# Fitting a minibinder to an isopropylmalate dehydratase subunit

An arginine stands out on the small subunit of 3-isopropylmalate dehydratase from Eubacteriales, offering a charged tip and a long hydrocarbon stem beside a patch of hydrophobic helices. This surface is the target for a 77-residue minibinder.

Target sequence: MVIHNKVFGVYGPNVAAEQIASSTHVTAVTPQGLASACMKDIDARFHEKIKNGSIMVAAQNFGCNSSREWAPRALKFSGVELVIADSFARIFFRNAINIGLPIIECADICGFCRMGDELEADLSKGIIRNITQGTETKGMVLPDFLLDIMTAGGLLNKLKAEMEGK

Starting binder: MLELVKKLESETKSPVASAFLRRVRDYVMSGEEITEEDLSNLFMDVLLENFYGQIKITPEDYEKFKKAFKILLKYLN

Modelled complex:
């Protein structure tokens, strides 16, 4: 899986799941309801920024204090194609894979790129190229079984299709 | 559900399938009704232990692990 787009935003450490999809702003647990609530507490310009690129960059512990799939769903339904973070909270990482939101852990990703940079990311190889700056770095490689689950849009989608002979 | 999980747990020789089935058993024994989403989360927890270097999962073990999950998923339907 190769994703090629611009960085629409670069965020700091400890962006909590509740800050990404606040229960205050989520009026309905639907694609539209989650997308409309996305990032309202953190970045008033989020919905403007996402029109200019689909790659989100963040520092350490992205998605912390998470138990629900609301945060990764809100990002996906808003049009985020890839989140690259220095690290993810474990529950957010699980939930992102399990709903088909592409993610990569990459040390010091915030020092590697800036908002507006064009990136090419190969999730199977963990290679991230900064086309704008002409540089390259390597993030964590997702094993094939996680990539397969993510590509299918989650575990249930994958395994139910296998049970149907697909 | 509890009877099925215990049976599958006693039959499997796959460490990763056993780890998954143990998590399901503990969940059901807590008295909570288990959903498809709960099963999915428990399965993913075992996979992520492998990803973070906790459990090494071979292709053969992964197929047995998926088989156990599919049996439980069919039971819930």
């Amino acid at each position: 899986m190769v994703i090629h787009n611009k960085v629409f935003g670069v965020y700091g450490p400890n962006v909590a799941a509740e800050q990404i999809a606040s229960s205050t702003h989520v009026t309905a647990v639907t694609p539209q309801g989650l997308a409309s609530a996305c990032m309202k507490d953190i970045d008033a310009r989020f919905h403007e920024k996402i029109k200019n690129g689909s790659i989100m960059v963040a520092a350490q512990n992205f998605g912390c204090n998470s138990s629900r799939e609301w945060a990764p769903r809100a990002l996906k339904f808003s049009g985020v194609e890839l989140v690259i973070a220095d690290s993810f909270a474990r529950i957010f990482f699980r939930n992102a894979i399990n709903i088909g939101l592409p993610i990569i852990e990459c040390a010091d990703i915030c020092g590697f790129c800036r908002m507006g940079d064009e990136l090419e990311a190969d999730l199977s190889k963990g290679i991230i190229r900064n086309i704008t700056q002409g540089t390259e770095t390597k993030g964590m490689v997702l094993p094939d079984f996680l990539l397969d689950i993510m590509t299918a849009g989650g575990l249930l989608n994958k395994l139910k299709a296998e049970m149907e002979g697909k | 559900m509890l009877e099925l999980v215990k049976k599958l747990e006693s039959e499997t020789k796959s460490p990763v399938a056993s780890a998954f089935l143990r998590r399901v058993r503990d969940y059901v024994m807590s008295g909570e009704e288990i959903t498809e989403e709960d099963l999915s989360n428990l399965f993913m927890d075992v996979l992520l232990e492998n990803f973070y270097g906790q459990i090494k999962i071979t292709p053969e073990d992964y197929e047995k692990f998926k088989k156990a999950f599919k049996i439980l998923l069919k039971y819930l339907n």

All structures and binding outcomes here come from computer prediction, with nothing measured.

That arginine, the target's Arg94, starts in a salt bridge with binder Asp45. The binder's third helix lies across it, while the fourth meets the target from Leu155 to Met163. Each variant mutates the baseline, meaning the best binder so far.

## 1. Positions 41 and 64

Q: Does phenylalanine in place of Asn41, with glutamate in place of Lys64, weaken or strengthen the association?

A: It weakens it, the prediction says. Asn41 rests against target Arg94, and the ring adds Glu69 and Asn98, but binder Leu73 loses target Leu156. Position 64 makes no lasting contact either way. The ring may be too bulky here, and the baseline stays.

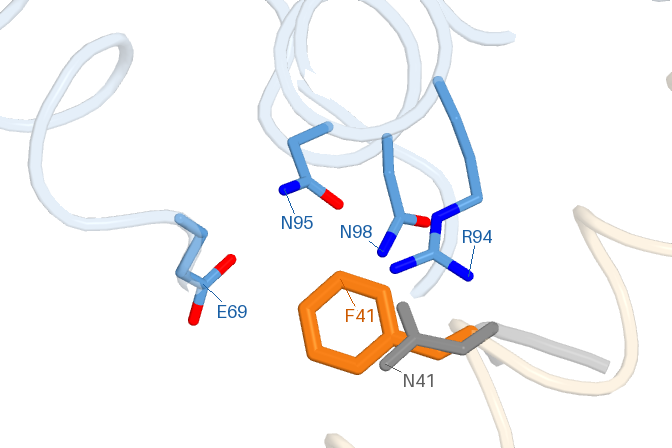
Phenylalanine in place of Asn41 near target Arg94 and Asn98, with the old side chain gray, the new one orange and target residues blue. These views use one predicted model apiece and draw its polar contacts as dashes; the description keeps to bonds found in a majority of the models.

## 2. Positions 47 and 66

Q: Are methionine in place of Leu47 and asparagine in place of Lys66 a gain or a loss?

A: Seemingly a loss for predicted binding. Methionine keeps leucine's contact with target Phe145. The short, neutral asparagine, however, gives up a salt bridge to target Glu162 and only grazes Leu159, which plausibly explains the cost.

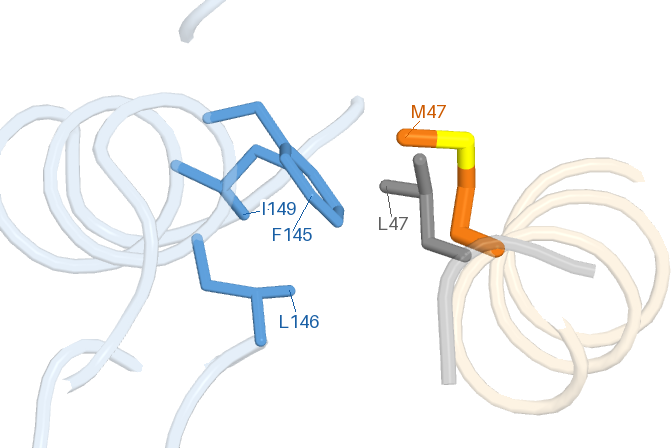
Methionine in place of Leu47, near target Phe145, Leu146 and Ile149.

## 3. Positions 45 and 70

Q: How do glutamine in place of Asp45 and isoleucine in place of Lys70 rate?

A: Most likely harmful to modelled binding. The new residues still touch target Arg94 and Met163 respectively, but the salt bridges to Arg94 and Glu162 disappear. Contact alone seems a poor substitute for paired charges.

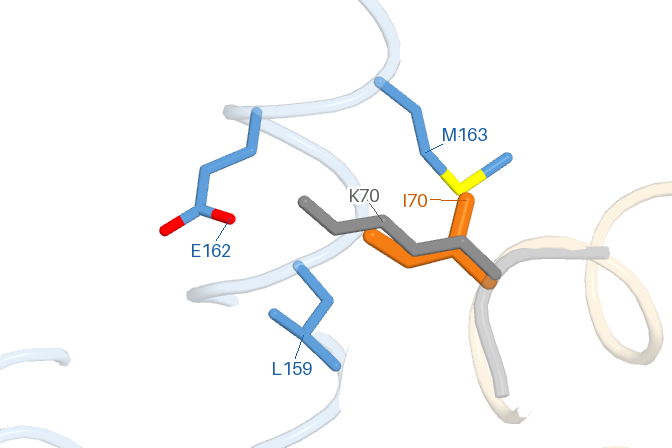
Isoleucine in place of Lys70, near target Glu162 and Met163.

## 4. Positions 41, 51 and 62

Q: Does tryptophan in place of both Asn41 and Tyr62, with leucine in place of Phe51, make a better binder?

A: No, a worse one is predicted. The tryptophans merely keep the existing target partners, Arg94 and Phe145. Leu51 holds target Pro143 and Leu146 but loses Phe93 and Met140, suggesting that it underfills the ring's space.

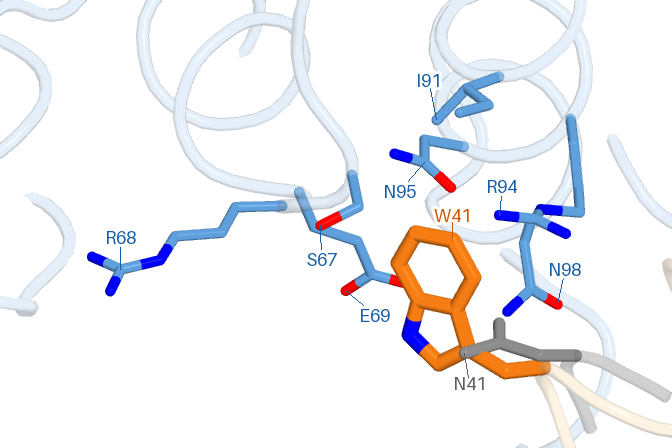
Tryptophan in place of Asn41, near target Glu69, Arg94 and Asn98.

## 5. Positions 37, 40 and 52

Q: Briefly, what of methionine in place of Glu37, alanine in place of Ser40 and tryptophan in place of Tyr52?

A: No real effect on computed binding. Met37 removes a negative charge near target Glu69, and Ala40 hydrogen-bonds to target Asn98 through its backbone. Trp52 trades a hydrogen bond with target Glu105 for contact with Arg90. Gains and losses may cancel, and none of the mutations is kept.

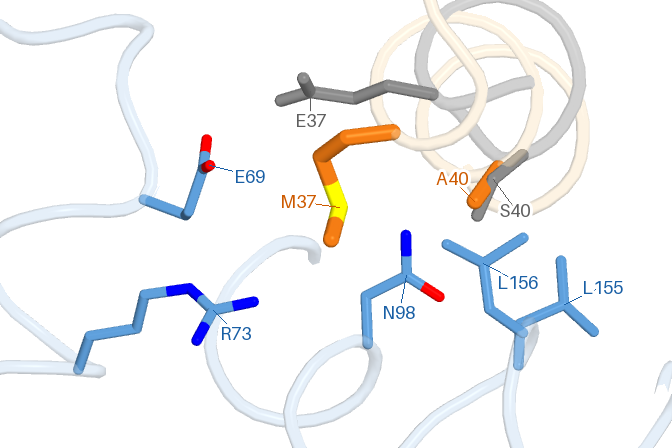
Alanine in place of Ser40 and methionine in place of Glu37, near target Glu69, Asn98 and Leu156.

## 6. Positions 36, 43 and 51

Q: Are arginine in place of Glu36, isoleucine in place of Phe43 and aspartate in place of Phe51 bad news?

A: Yes, predicted binding suffers badly. No reliable complex emerges, leaving only the old contacts as clues. Glu36 pairs with target Lys160, which arginine could repel, and Phe43 leans on target Leu155. Aspartate would also bring charge into Phe51's hydrophobic surroundings.

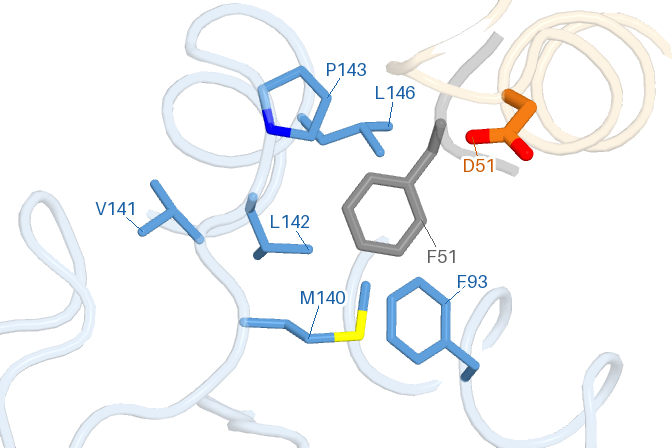
Aspartate in place of Phe51, near target Phe93, Met140 and Leu146.

## 7. Positions 39, 64 and 67

Q: Does methionine in place of Leu39, with glutamate in place of both Lys64 and Lys67, weaken or strengthen the association?

A: It strengthens it in the model, and all three mutations enter the baseline. None of these positions touches the target steadily, before or after, and binder Leu73 loses target Lys160. The contacts do not explain this gain.

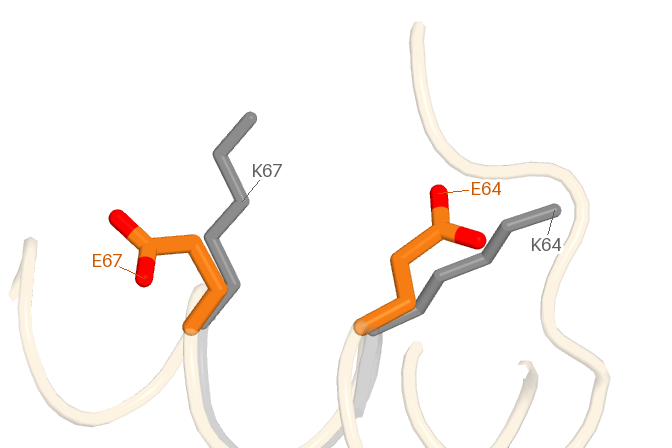
Glutamate in place of Lys64 and Lys67, with no target residue near enough to draw.

## 8. Positions 36, 40 and 45

Q: Would you call lysine in place of Glu36, glutamine in place of Ser40 and tryptophan in place of Asp45 a gain or a loss?

A: A large predicted loss, with no trustworthy placement of the binder. The original residues form salt bridges to target Lys160 and Arg94 and a hydrogen bond to Asn98. Disturbing them together probably strips the third helix of its polar anchors.

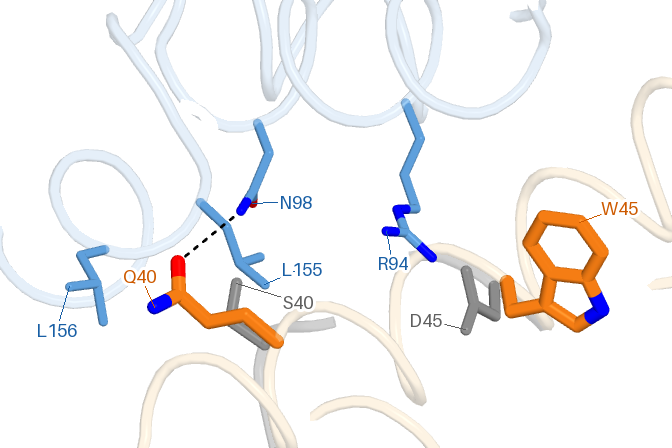
Glutamine in place of Ser40 and tryptophan in place of Asp45, near target Arg94 and Asn98.

## 9. Positions 41, 65 and 74

Q: How do leucine in place of Asn41, glutamine in place of Phe65 and arginine in place of Lys74 rate?

A: Most likely beneficial to modelled binding, and they join the baseline. Leu41 keeps target Arg94 and adds Asn98, perhaps fitting where the aromatic rings are too large. Position 65 stays off the interface and position 74 stays on target Met163. Nearby packing also shifts, and no mutation can take sole credit.

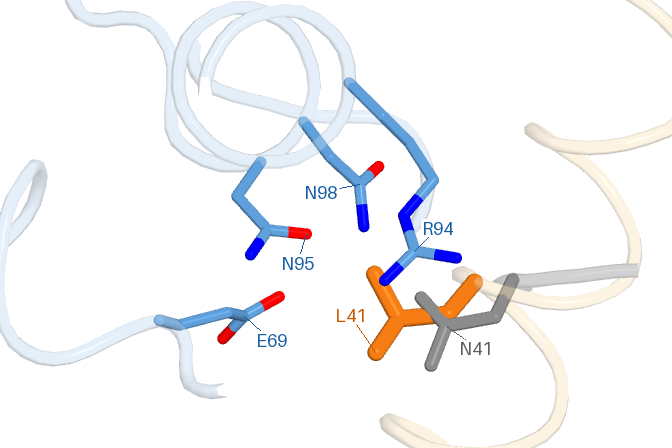
Leucine in place of Asn41, near target Arg94 and Asn98.

## 10. Positions 43, 45 and 69

Q: Do leucine in place of Phe43, tyrosine in place of Asp45 and histidine in place of Phe69 make a better binder?

A: No, a far worse one by prediction, with its position on the target uncertain. In the baseline, both phenylalanines cover target Leu155, and Phe69 also reaches Leu156 and Leu159. Polar histidine probably suits those leucines poorly, while tyrosine cannot form the salt bridge to target Arg94.

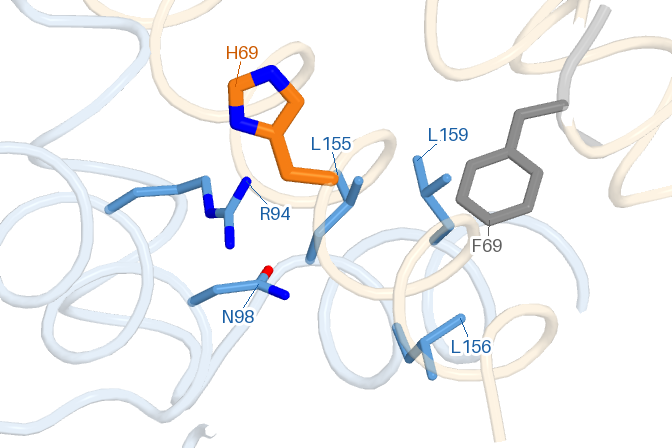
Histidine in place of Phe69, overlaid on the earlier design's pose near target Leu155, Leu156 and Leu159.

## 11. Positions 37, 45 and 73

Q: In short, what do aspartate in place of Glu37, leucine in place of Asp45 and phenylalanine in place of Leu73 do?

A: They greatly impair computed binding. Asp37 only brushes target Leu156, and Leu45 touches Arg94 without a salt bridge. Phe73 keeps target Met163 but exchanges Leu156 and Leu159 for Lys160, hinting that shape matters here as well as hydrophobicity.

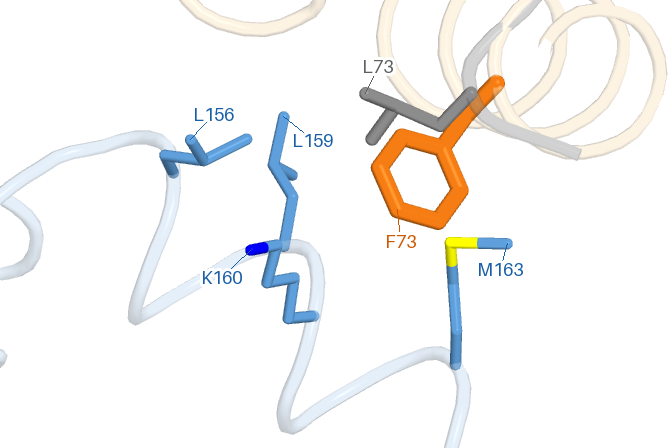
Phenylalanine in place of Leu73, near target Leu156, Leu159, Lys160 and Met163.

## 12. Positions 45, 70 and 73

Q: Frankly, are tryptophan in place of Asp45, valine in place of Lys70 and histidine in place of Leu73 bad news?

A: Yes, expected binding falls sharply. Trp45 lies against target Arg90 and Arg94, but the salt bridges to Arg94 and Glu162 are gone. Val70 and His73 retain only target Met163. Lost charge pairing and thinner hydrophobic packing probably both contribute.

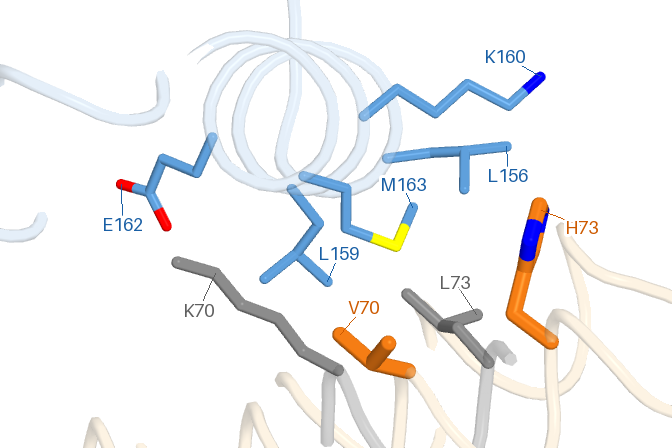
Histidine in place of Leu73 and valine in place of Lys70, near target Leu159, Glu162 and Met163.

## 13. Positions 47, 49 and 73

Q: Do valine in place of Leu47, arginine in place of Glu49 and threonine in place of Leu73 weaken or strengthen the association?

A: They weaken it greatly in the model. Position 47 shifts from target Leu146 to Phe145, and position 49 loses a faint contact with target Arg90. Thr73 abandons target Leu156 and Leu159 and scarcely reaches Met163, so it may be too short and polar.

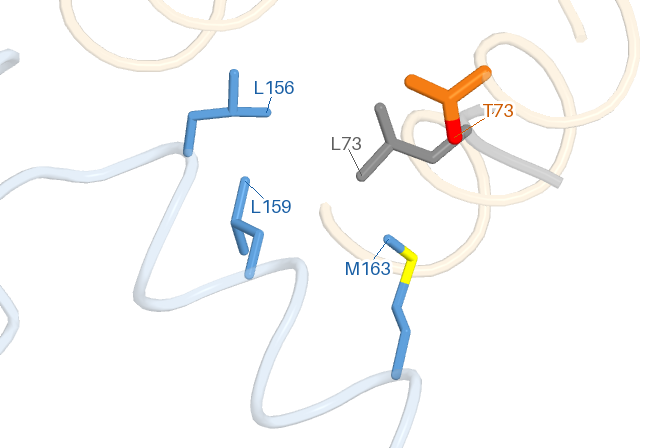
Threonine in place of Leu73, near target Leu156, Leu159 and Met163.

## 14. Positions 37 and 54

Q: Are methionine in place of Glu37 and glutamate in place of Gln54 a gain or a loss?

A: Seemingly a gain in predicted binding, and both carry forward. Glu54, in a loop, turns a glancing contact with target Arg90 into a salt bridge. Met37 only skims the target, while binder Met44 regains target Leu155. The bridge is an appealing explanation, though it is not tested alone.

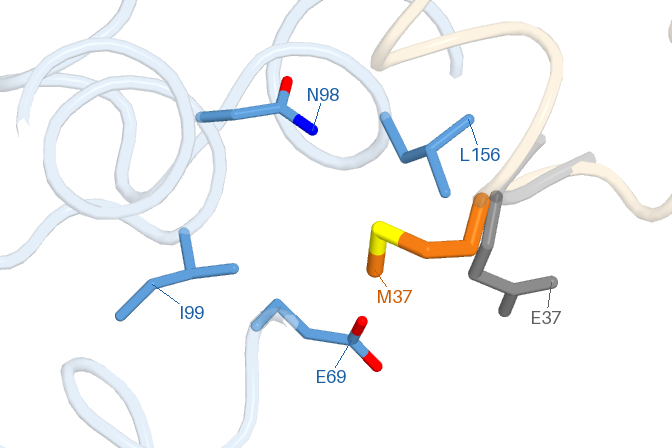
Methionine in place of Glu37, near target Glu69, Asn98, Ile99 and Leu156.

## 15. Positions 40, 42 and 52

Q: How do alanine in place of Ser40, histidine in place of Leu42 and arginine in place of Tyr52 rate?

A: Very harmful, according to the prediction. Position 40 loses its hydrogen bond to target Asn98, while position 42 remains off the interface. Arg52 gives up tyrosine's contact with target Arg90, possibly through repulsion, and binder Glu54 loses its bridge there. Alanine also appears in the neutral variant 5, but there a backbone hydrogen bond stands in.

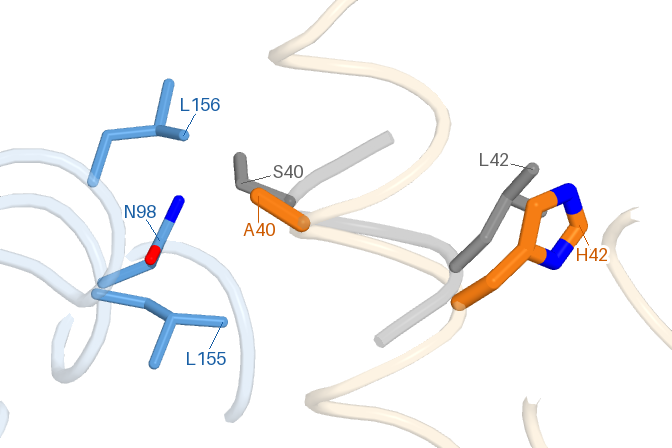
Alanine in place of Ser40 and histidine in place of Leu42, with target Asn98, Leu155 and Leu156.

## 16. Positions 12, 41 and 54

Q: Do alanine in place of Thr12, phenylalanine in place of Leu41 and glycine in place of Glu54 make a better binder?

A: No, a worse one is expected. Glycine drops the salt bridge to target Arg90, and Phe41 leaves Arg94 for Glu69 and Asn95. Either could be responsible. Position 12 has no stable target contact in either form.

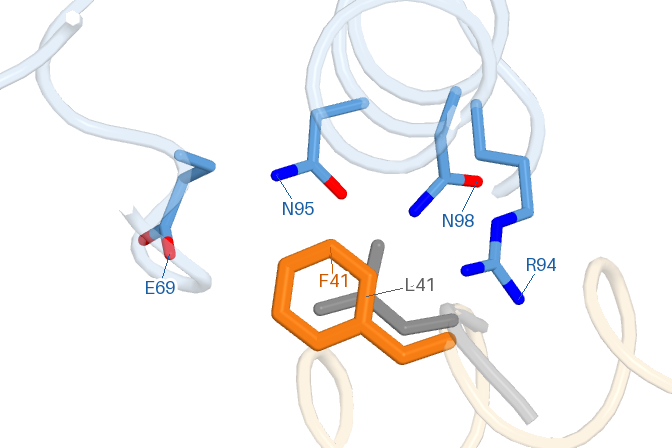
Phenylalanine in place of Leu41, near target Glu69, Arg94, Asn95 and Asn98.

## What this target wants

The best design is variant 14, predicted to bind far better than the start. It carries Met37, Met39, Leu41, Glu54, Glu64, Gln65, Glu67 and Arg74.

Final binder: MLELVKKLESETKSPVASAFLRRVRDYVMSGEEITEMDMSLLFMDVLLENFYGEIKITPEDYEEQKEAFKILLRYLN

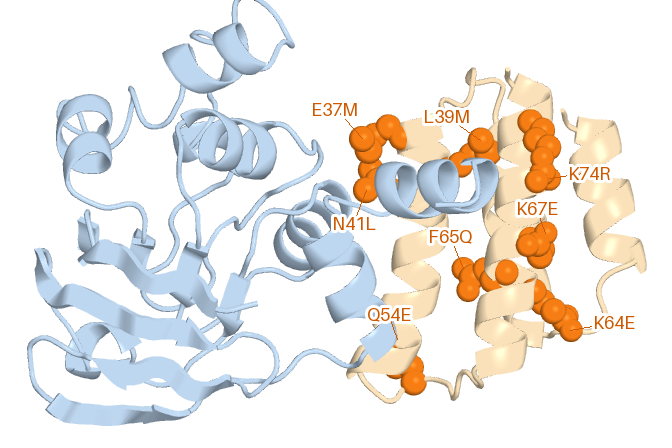
The final complex, with the target pale blue, the binder pale orange and side chains that differ from the start as orange spheres.

The predictions favor a hydrophobic face built from two helices. On the binder's third helix, Phe51 sits among target Phe93, Met140 and Leu146, Phe43 covers target Leu155, and Leu41, Met44 and Leu48 gather around target Arg94. Met44 and Leu48 are never varied, so their case rests on contacts alone. On the fourth helix, Phe69 and Leu73 share target Leu156 and Leu159.

Around that face, they favor matched polar partners: acidic residues at binder positions 36, 45 and 54 for target Lys160, Arg94 and Arg90, lysines at 66 and 70 for target Glu162, and a small hydrogen-bonding residue at 40 for target Asn98.

Because the mutations come in groups, the warnings are inferences. The predictions disfavor removing Asp45's charge, making position 36 positive, placing an aromatic ring at 41, shrinking Phe51, and swapping Leu73 for a bulkier or more polar side chain.